A nanobody against transaldolase, swap by swap

A tyrosine stands out on one helix of this target, a transaldolase from the Terrabacteria group. Its broad ring and polar tip lie close to a strand of mostly hydrophobic residues, offering a binder both greasy surface and hydrogen bonds. A script made swaps in a nanobody against this protein, applying each step to the running best. All structures and outcomes were computed rather than measured, with effects on binding predicted from modelled interfaces.

Target sequence: MIREAVELAKIHKNIIIKIPMTAEGLKAVKVLSSENIKTNITLIFSAGQALLAARAGATYVSPFVGRLDDISTDGMELISEIVDIFNYHNIKSEIIAASIRHPMHVTQAARIGCHIATVPYKVLVQMTKHPLTDRGIEQFLKDWETVPKN

Starting nanobody: QVQLVESGGGLVQPGGSLRLSCAASGFIFRNFAMNWVRQPPGKGLEWVSGIDSDDGSTTYADSVEGRFTIIRDNDKKMVYLQMTSLKTEDTAVYYCAREAILILGSPGNLNGMEGQGTQVTVSS

Co-folded model of the target and the binder:
């Protein structure tokens, strides 16, 4: 794992190595950080995990929202908690909101000051849609059809 | 530079099968969730299926659940869409797309990364 990450970094200078949240992952992040290789620790489901990942030297931490929602836990409250902790302690690691399920997750993450979101294509498409936008486009096209020819 | 090249489309009768392929290059393929989207004639983009990079979990639009299967091969940097029990409603240009990364705190790109598409036509 670590040797493969170092070889990839030689080929792709701006590479970010994705590592799951485990004790072994934290050790790998510490080594990779000492080599100036950017890392993203994923599968974070608690603020404690995010804190450990950041202090190990992770460039990014990726807490998962929707999977917490699936077990009746407010995943966006986790994002908010991590944002607050990182701000209070001037932690430079950036927060990537992952496991995004709907447009409201994206806007909530933006409102609370989360840095990045990974957005499934399904959600991205949903974000472009609104019934009032659709009605307005329909009316505009209808009005365009009535424009006099010249 | 990210490149996605779709292939495997064609003309097929209702009830038939096709397998679409997507060759990916220019990014660390195993790090990104991949999706299939489609554009029926005269209509907007419709999401079809997705496959996660973290644990390989798959998702499907209700209209294709049970008929389509998304598969990834990280070693070959390929995504596939196995389509069975095809209907005339499945007629569309099919696109392979990489998941988006949105920078929430600054002006940034909102990019769906898609290829040129492959045409699937289902008709008698």
């Amino acid at each position: 794992m670590i040797r493969e990450a170092v070889e990839l970094a030689k080929i792709h200078k701006n590479i970010i190595i994705k590592i799951p949240m485990t004790a072994e992952g934290l050790k790998a992040v510490k080594v990779l950080s000492s080599e100036n290789i950017k890392t993203n620790i994923t599968l974070i489901f608690s603020a404690g995990q995010a804190l450990l990942a950041a202090r190990a030297g992770a460039t990014y931490v990726s807490p998962f929202v929707g999977r917490l929602d699936d077990i009746s836990t407010d995943g966006m409250e986790l994002i908010s908690e991590i944002v607050d902790i990182f701000n209070y302690h001037n932690i430079k690691s950036e927060i990537i909101a992952a496991s995004i399920r709907h447009p409201m997750h994206v806007t909530q993450a933006a409102r609370i000051g989360c840095h990045i979101a990974t957005v499934p294509y399904k959600v991205l498409v949903q974000m472009t849609k609104h019934p009032l936008t659709d009605r307005g486009i329909e009316q505009f096209l209808k009005d365009w059809e009535t424009v006099p020819k010249n | 530079q990210v490149q996605l090249v779709e292939s495997g489309g064609g003309l097929v009768q209702p009830g038939g099968s096709l397998r679409l392929s997507c060759a990916a290059s220019g990014f660390i393929f195993r790090n990104f969730a991949m999706n299939w989207v489609r554009q029926p004639p005269g209509k907007g983009l419709e999401w079809v299926s997705g496959i996660d990079s973290d644990d390989g979990s798959t998702t499907y639009a209700d209209s294709v659940e049970g008929r389509f299967t998304i598969i990834r091969d990280n070693d070959k940097k390929m995504v596939y869409l196995q389509m069975t029990s095809l209907k005339t409603e499945d007629t569309a240009v099919y696109y392979c797309a990489r998941e988006a990364i949105l920078i929430l705190g600054s002006p940034g790109n909102l990019n769906g990364m898609e290829g040129q598409g492959t045409q699937v036509t289902v008709s008698s």

Step 1, A100V in the nanobody's long third binding loop, ranked about level with the start. Neither version could be placed reliably on the target, so there were no contacts to compare. The start remained the running best.

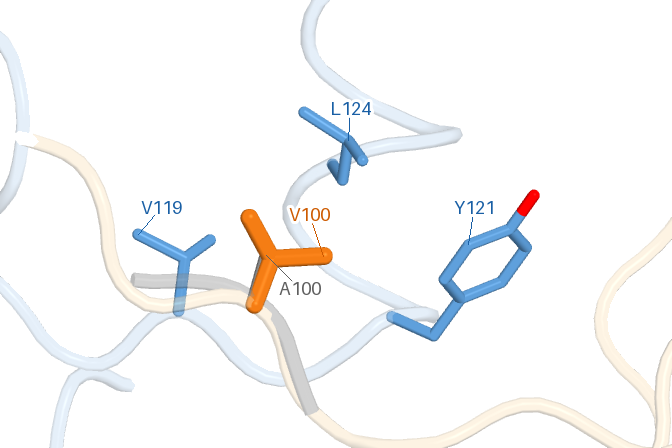
A100V beside target V119, Y121 and L124, with the old side chain gray, the new one orange and target residues blue. Only one of the repeated predictions is pictured each time, with dashes for its possible hydrogen bonds; some don't hold up in repeat predictions, and the text doesn't count them.

Step 2, G105N/G112L, ranked better and became the running best. With side chains in place of two loop glycines, the nanobody took up a definite pose, N105 resting against target H115 and L112 against target L124. Added packing and a less floppy loop could both have helped, though neither swap was tested alone.

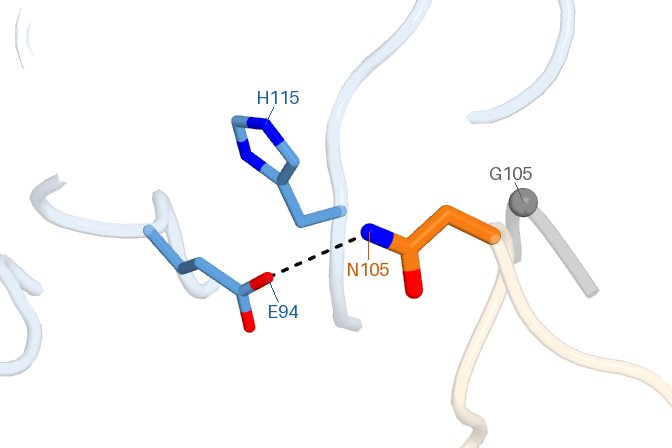
G105N with target E94 and H115.

Step 3, I101P, was superior by the score and was kept. Like the isoleucine, the proline only grazed the target strand at I116 and A117. Nearby, binder A100 lost a backbone hydrogen bond to target V119, while binder E99 gained packing against target P120 and Y121 and a hydrogen bond to the latter's backbone. Proline's rigid ring probably acted by reshaping the loop.

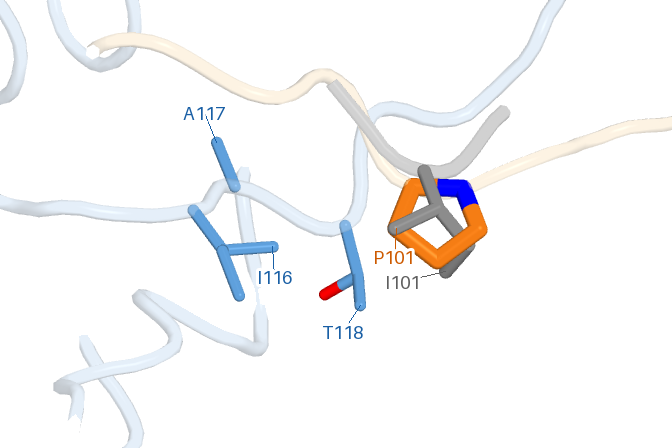
I101P with target I116, A117 and T118.

Step 4, E99N/L112F, left the ranking essentially unchanged and was not adopted. Phenylalanine kept leucine's contacts with target Y121 and L124 and also reached V125 and T128 along that helix. The shorter N99, however, gave up glutamate's hydrogen bond to target Y121. Gains and losses may have cancelled.

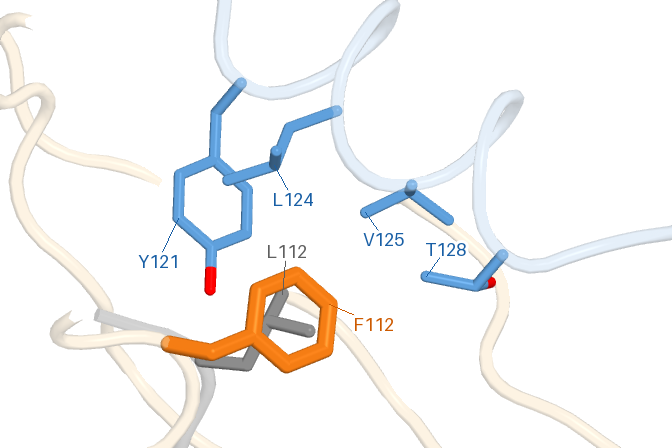
L112F with target Y121, L124, V125 and T128.

Step 5, L112T, ranked far worse. Leucine had lain against target Y121 and L124, whereas the threonine variant had no dependable pose. A short, polar side chain that branches near the backbone presumably could not cover this hydrophobic patch.

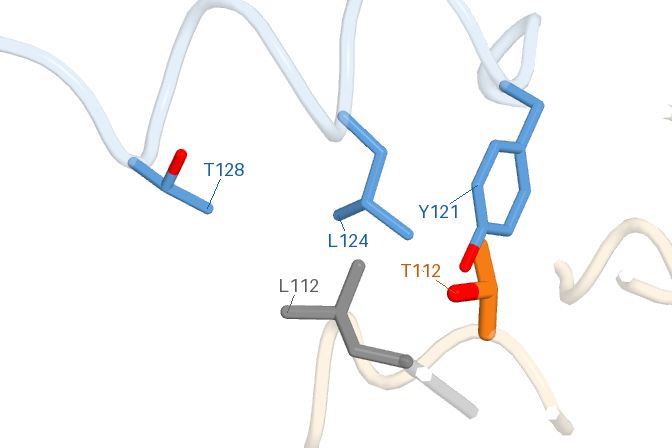
L112T laid onto the earlier design's pose, with target Y121, L124 and T128.

Step 6, P101I/N111S, was inferior to the running best. The backbone bond from binder A100 to target V119 returned, and binder E99 lost its hold on target P120 and Y121. S111 also lacked the backbone hydrogen bond that N111 had made to target Y121. Either swap could have been responsible.

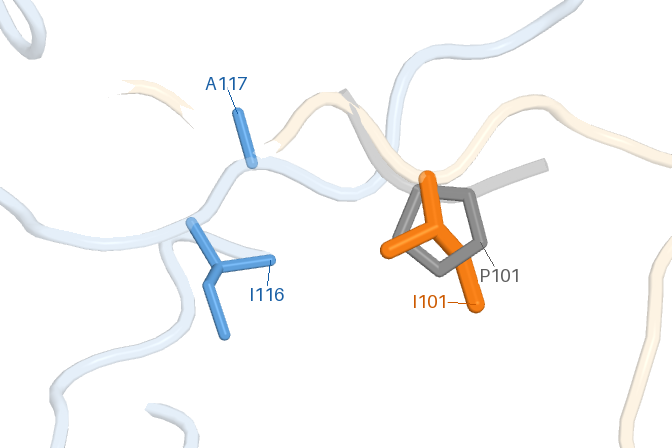
P101I with target I116 and A117.

Step 7, R98L/I103L, ranked better, and both swaps were carried forward. Their own contacts hardly changed: position 98 still brushed target Y121, and 103 still leaned on target I116. Binder N105 gained hydrogen bonds to target E94 and the backbone of target H115, suggesting that the loop had settled differently, though the credit could not be divided.

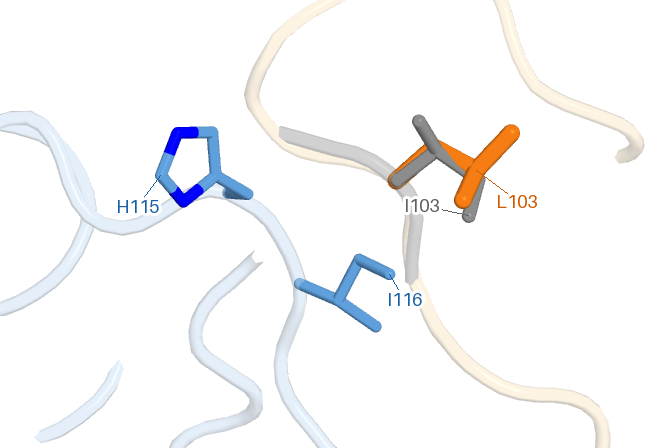
I103L with target H115 and I116.

Step 8 tried N111S alone, and it ranked worse. The backbone hydrogen bond from 111 to target Y121 dwindled to a faint touch, and binder N105 lost its bond to target E94. Binder L112 picked up a backbone bond to the tyrosine, apparently without making up the difference. Asparagine may have helped to position this part of the loop.

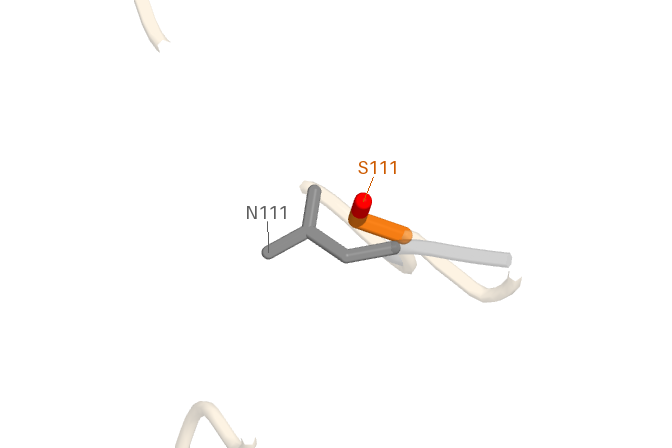
N111S, with no target residue close enough to be drawn.

Step 9, P101V, was far inferior by the score. Valine skimmed target I116 and A117 as proline had, but binder E99 stopped packing against target P120, and W47 in the nanobody framework came away from target Y121 and V125. As with isoleucine, binder A100 bonded to target V119. This again pointed to loop shape as proline's contribution.

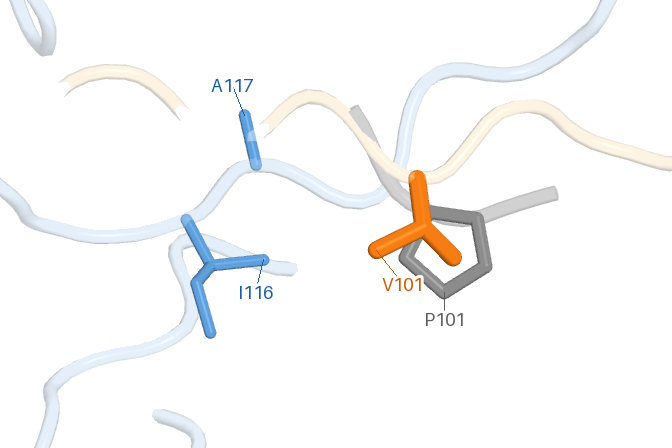
P101V with target I116 and A117.

Step 10, L102M/L112G, ranked far worse. Binder L102 had paired its backbone with target A117 and packed against target V119, while L112 had covered target Y121 and L124. The variant could not be placed with confidence. Removing the side chain at 112 was a plausible cause, given step 5, but the methionine may have contributed.

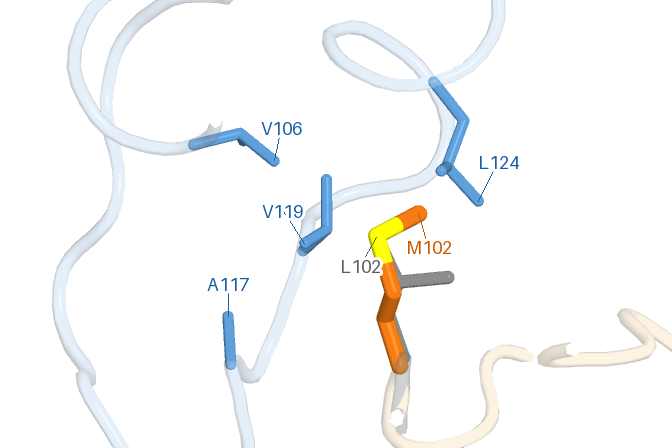
L102M with target V106, A117, V119 and L124.

Step 11, N105P, gave a much inferior design. Asparagine had hydrogen-bonded to target E94 and paired backbones with target H115; with proline, no convincing pose emerged. Proline lacks a backbone NH and restricts the chain's angles, which probably suited it poorly to a stretch running alongside the target's backbone.

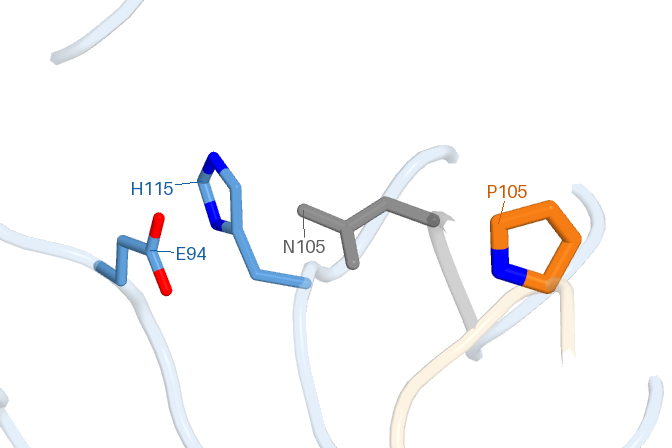
N105P with target E94 and H115.

With step 12, L104V/L112M, the design ranked far worse. Binder L104 had nestled among target A109, A110, C114, H115 and I116, with a backbone bond to that histidine, and the variant's placement was uncertain. Valine may have been too short for the pocket, or flexible methionine a poor substitute against target Y121 and L124.

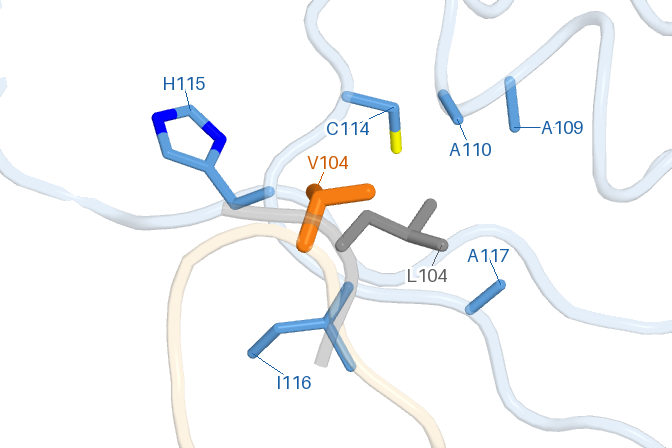
L104V with target A109, A110, C114, H115, I116 and A117.

Step 13, E99D/L102I, ranked worse. Both new residues kept the old contacts, 99 with target P120 and Y121, and 102 with target A117 and V119, so these did not explain the result. Elsewhere, binder W47 lost its packing against target Y121 and binder N105 lost its hydrogen bonds, perhaps reflecting a small shift in pose.

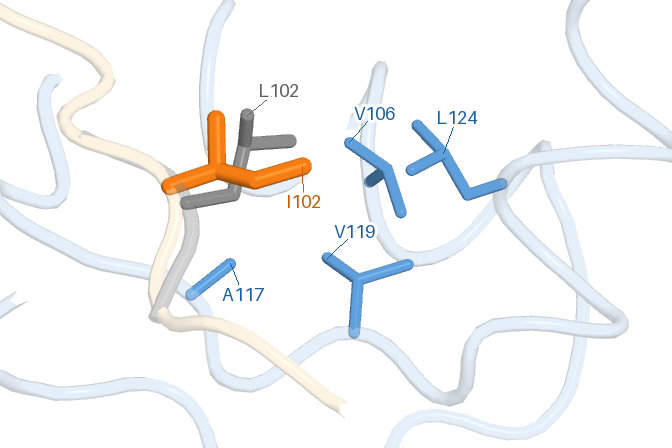
L102I with target V106, A117, V119 and L124.

Step 14, L103I/L112I, proved far inferior. Position 103 still lay against target I116, but I112 kept only target L124 and lost the tyrosine. Like threonine, isoleucine branches close to the backbone, which may fit badly at 112, although the paired swap left that unproven.

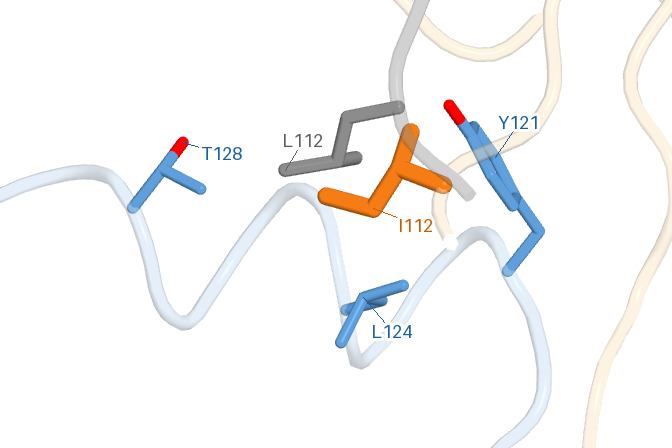
L112I with target Y121, L124 and T128.

Step 15, L103R/N109G, ranked better and became the running best. Arginine's long stem preserved the packing against target I116, while its charged tip formed a salt bridge with target E94. Binder position 109 made no lasting contact before or after. Binder N105 lost its hydrogen bonds, and L112 traded packing against target Y121 for a backbone bond to it. The salt bridge was an appealing explanation, but glycine might also have eased a turn in the loop.

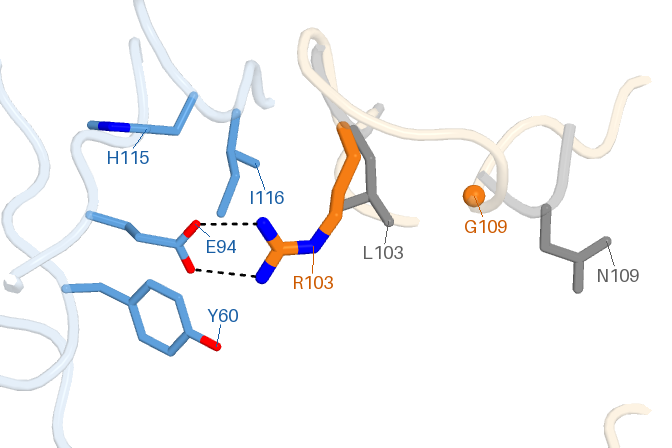
L103R and N109G with target Y60, E94, H115 and I116.

Step 16, I28T/P101V, ranked far worse. In the nanobody's first binding loop, I28 had rested against target H12 and I15, contacts that the smaller, polar threonine did not hold. Binder E99 also lost its grip on target P120 and Y121. Valine at 101 had been costly alone, so threonine's share was unclear.

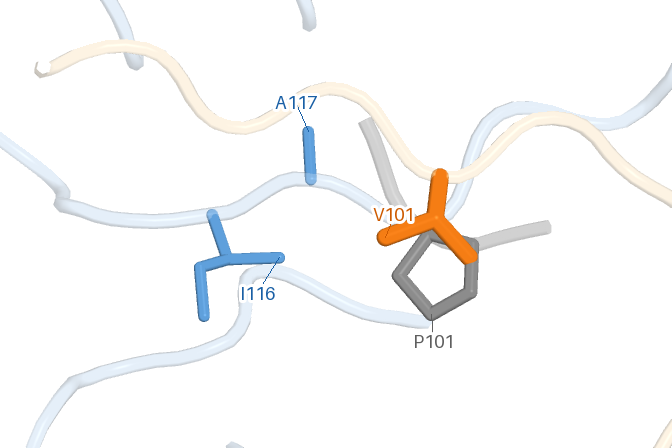
P101V with target I116 and A117.

The best design overall came from step 15 and ranked far better than the start, with a confidently predicted interface. It carried R98L/I101P/I103R/G105N/N109G/G112L.

Final nanobody: QVQLVESGGGLVQPGGSLRLSCAASGFIFRNFAMNWVRQPPGKGLEWVSGIDSDDGSTTYADSVEGRFTIIRDNDKKMVYLQMTSLKTEDTAVYYCALEAPLRLNSPGGLNLMEGQGTQVTVSS

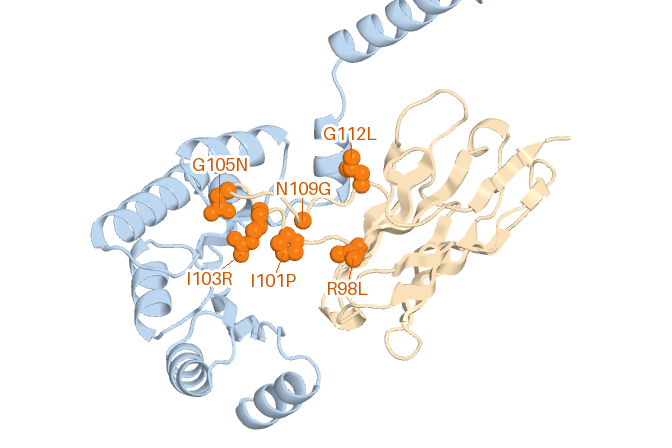
The whole final complex, with the target pale blue, the binder pale orange and side chains that differ from the start as orange spheres.

The predictions favor a binder that surrounds target Y121 and lays its long loop along the neighbouring strand. Binder N35, V37, W47 and A97 pack around the tyrosine, while E99 and the backbones of 111 and 112 hydrogen-bond to that residue. Position 112 wants a sizeable hydrophobic side chain against target L124 and T128: leucine, or possibly phenylalanine.

Along the strand, the favored pattern is leucine at binder 102 and 104, each combining packing with a backbone bond, and arginine between them reaching target E94. Proline at 101 appears to set the loop's shape, with asparagine preferred at 105 and 111 and isoleucine at 28 covering target H12 and I15. The clearest things to avoid, each tested alone, are valine at 101, proline at 105, serine at 111 and threonine at 112. Even conservative replacements for the leucines at 102, 104 and 112 deserve caution, though that evidence comes only from paired swaps.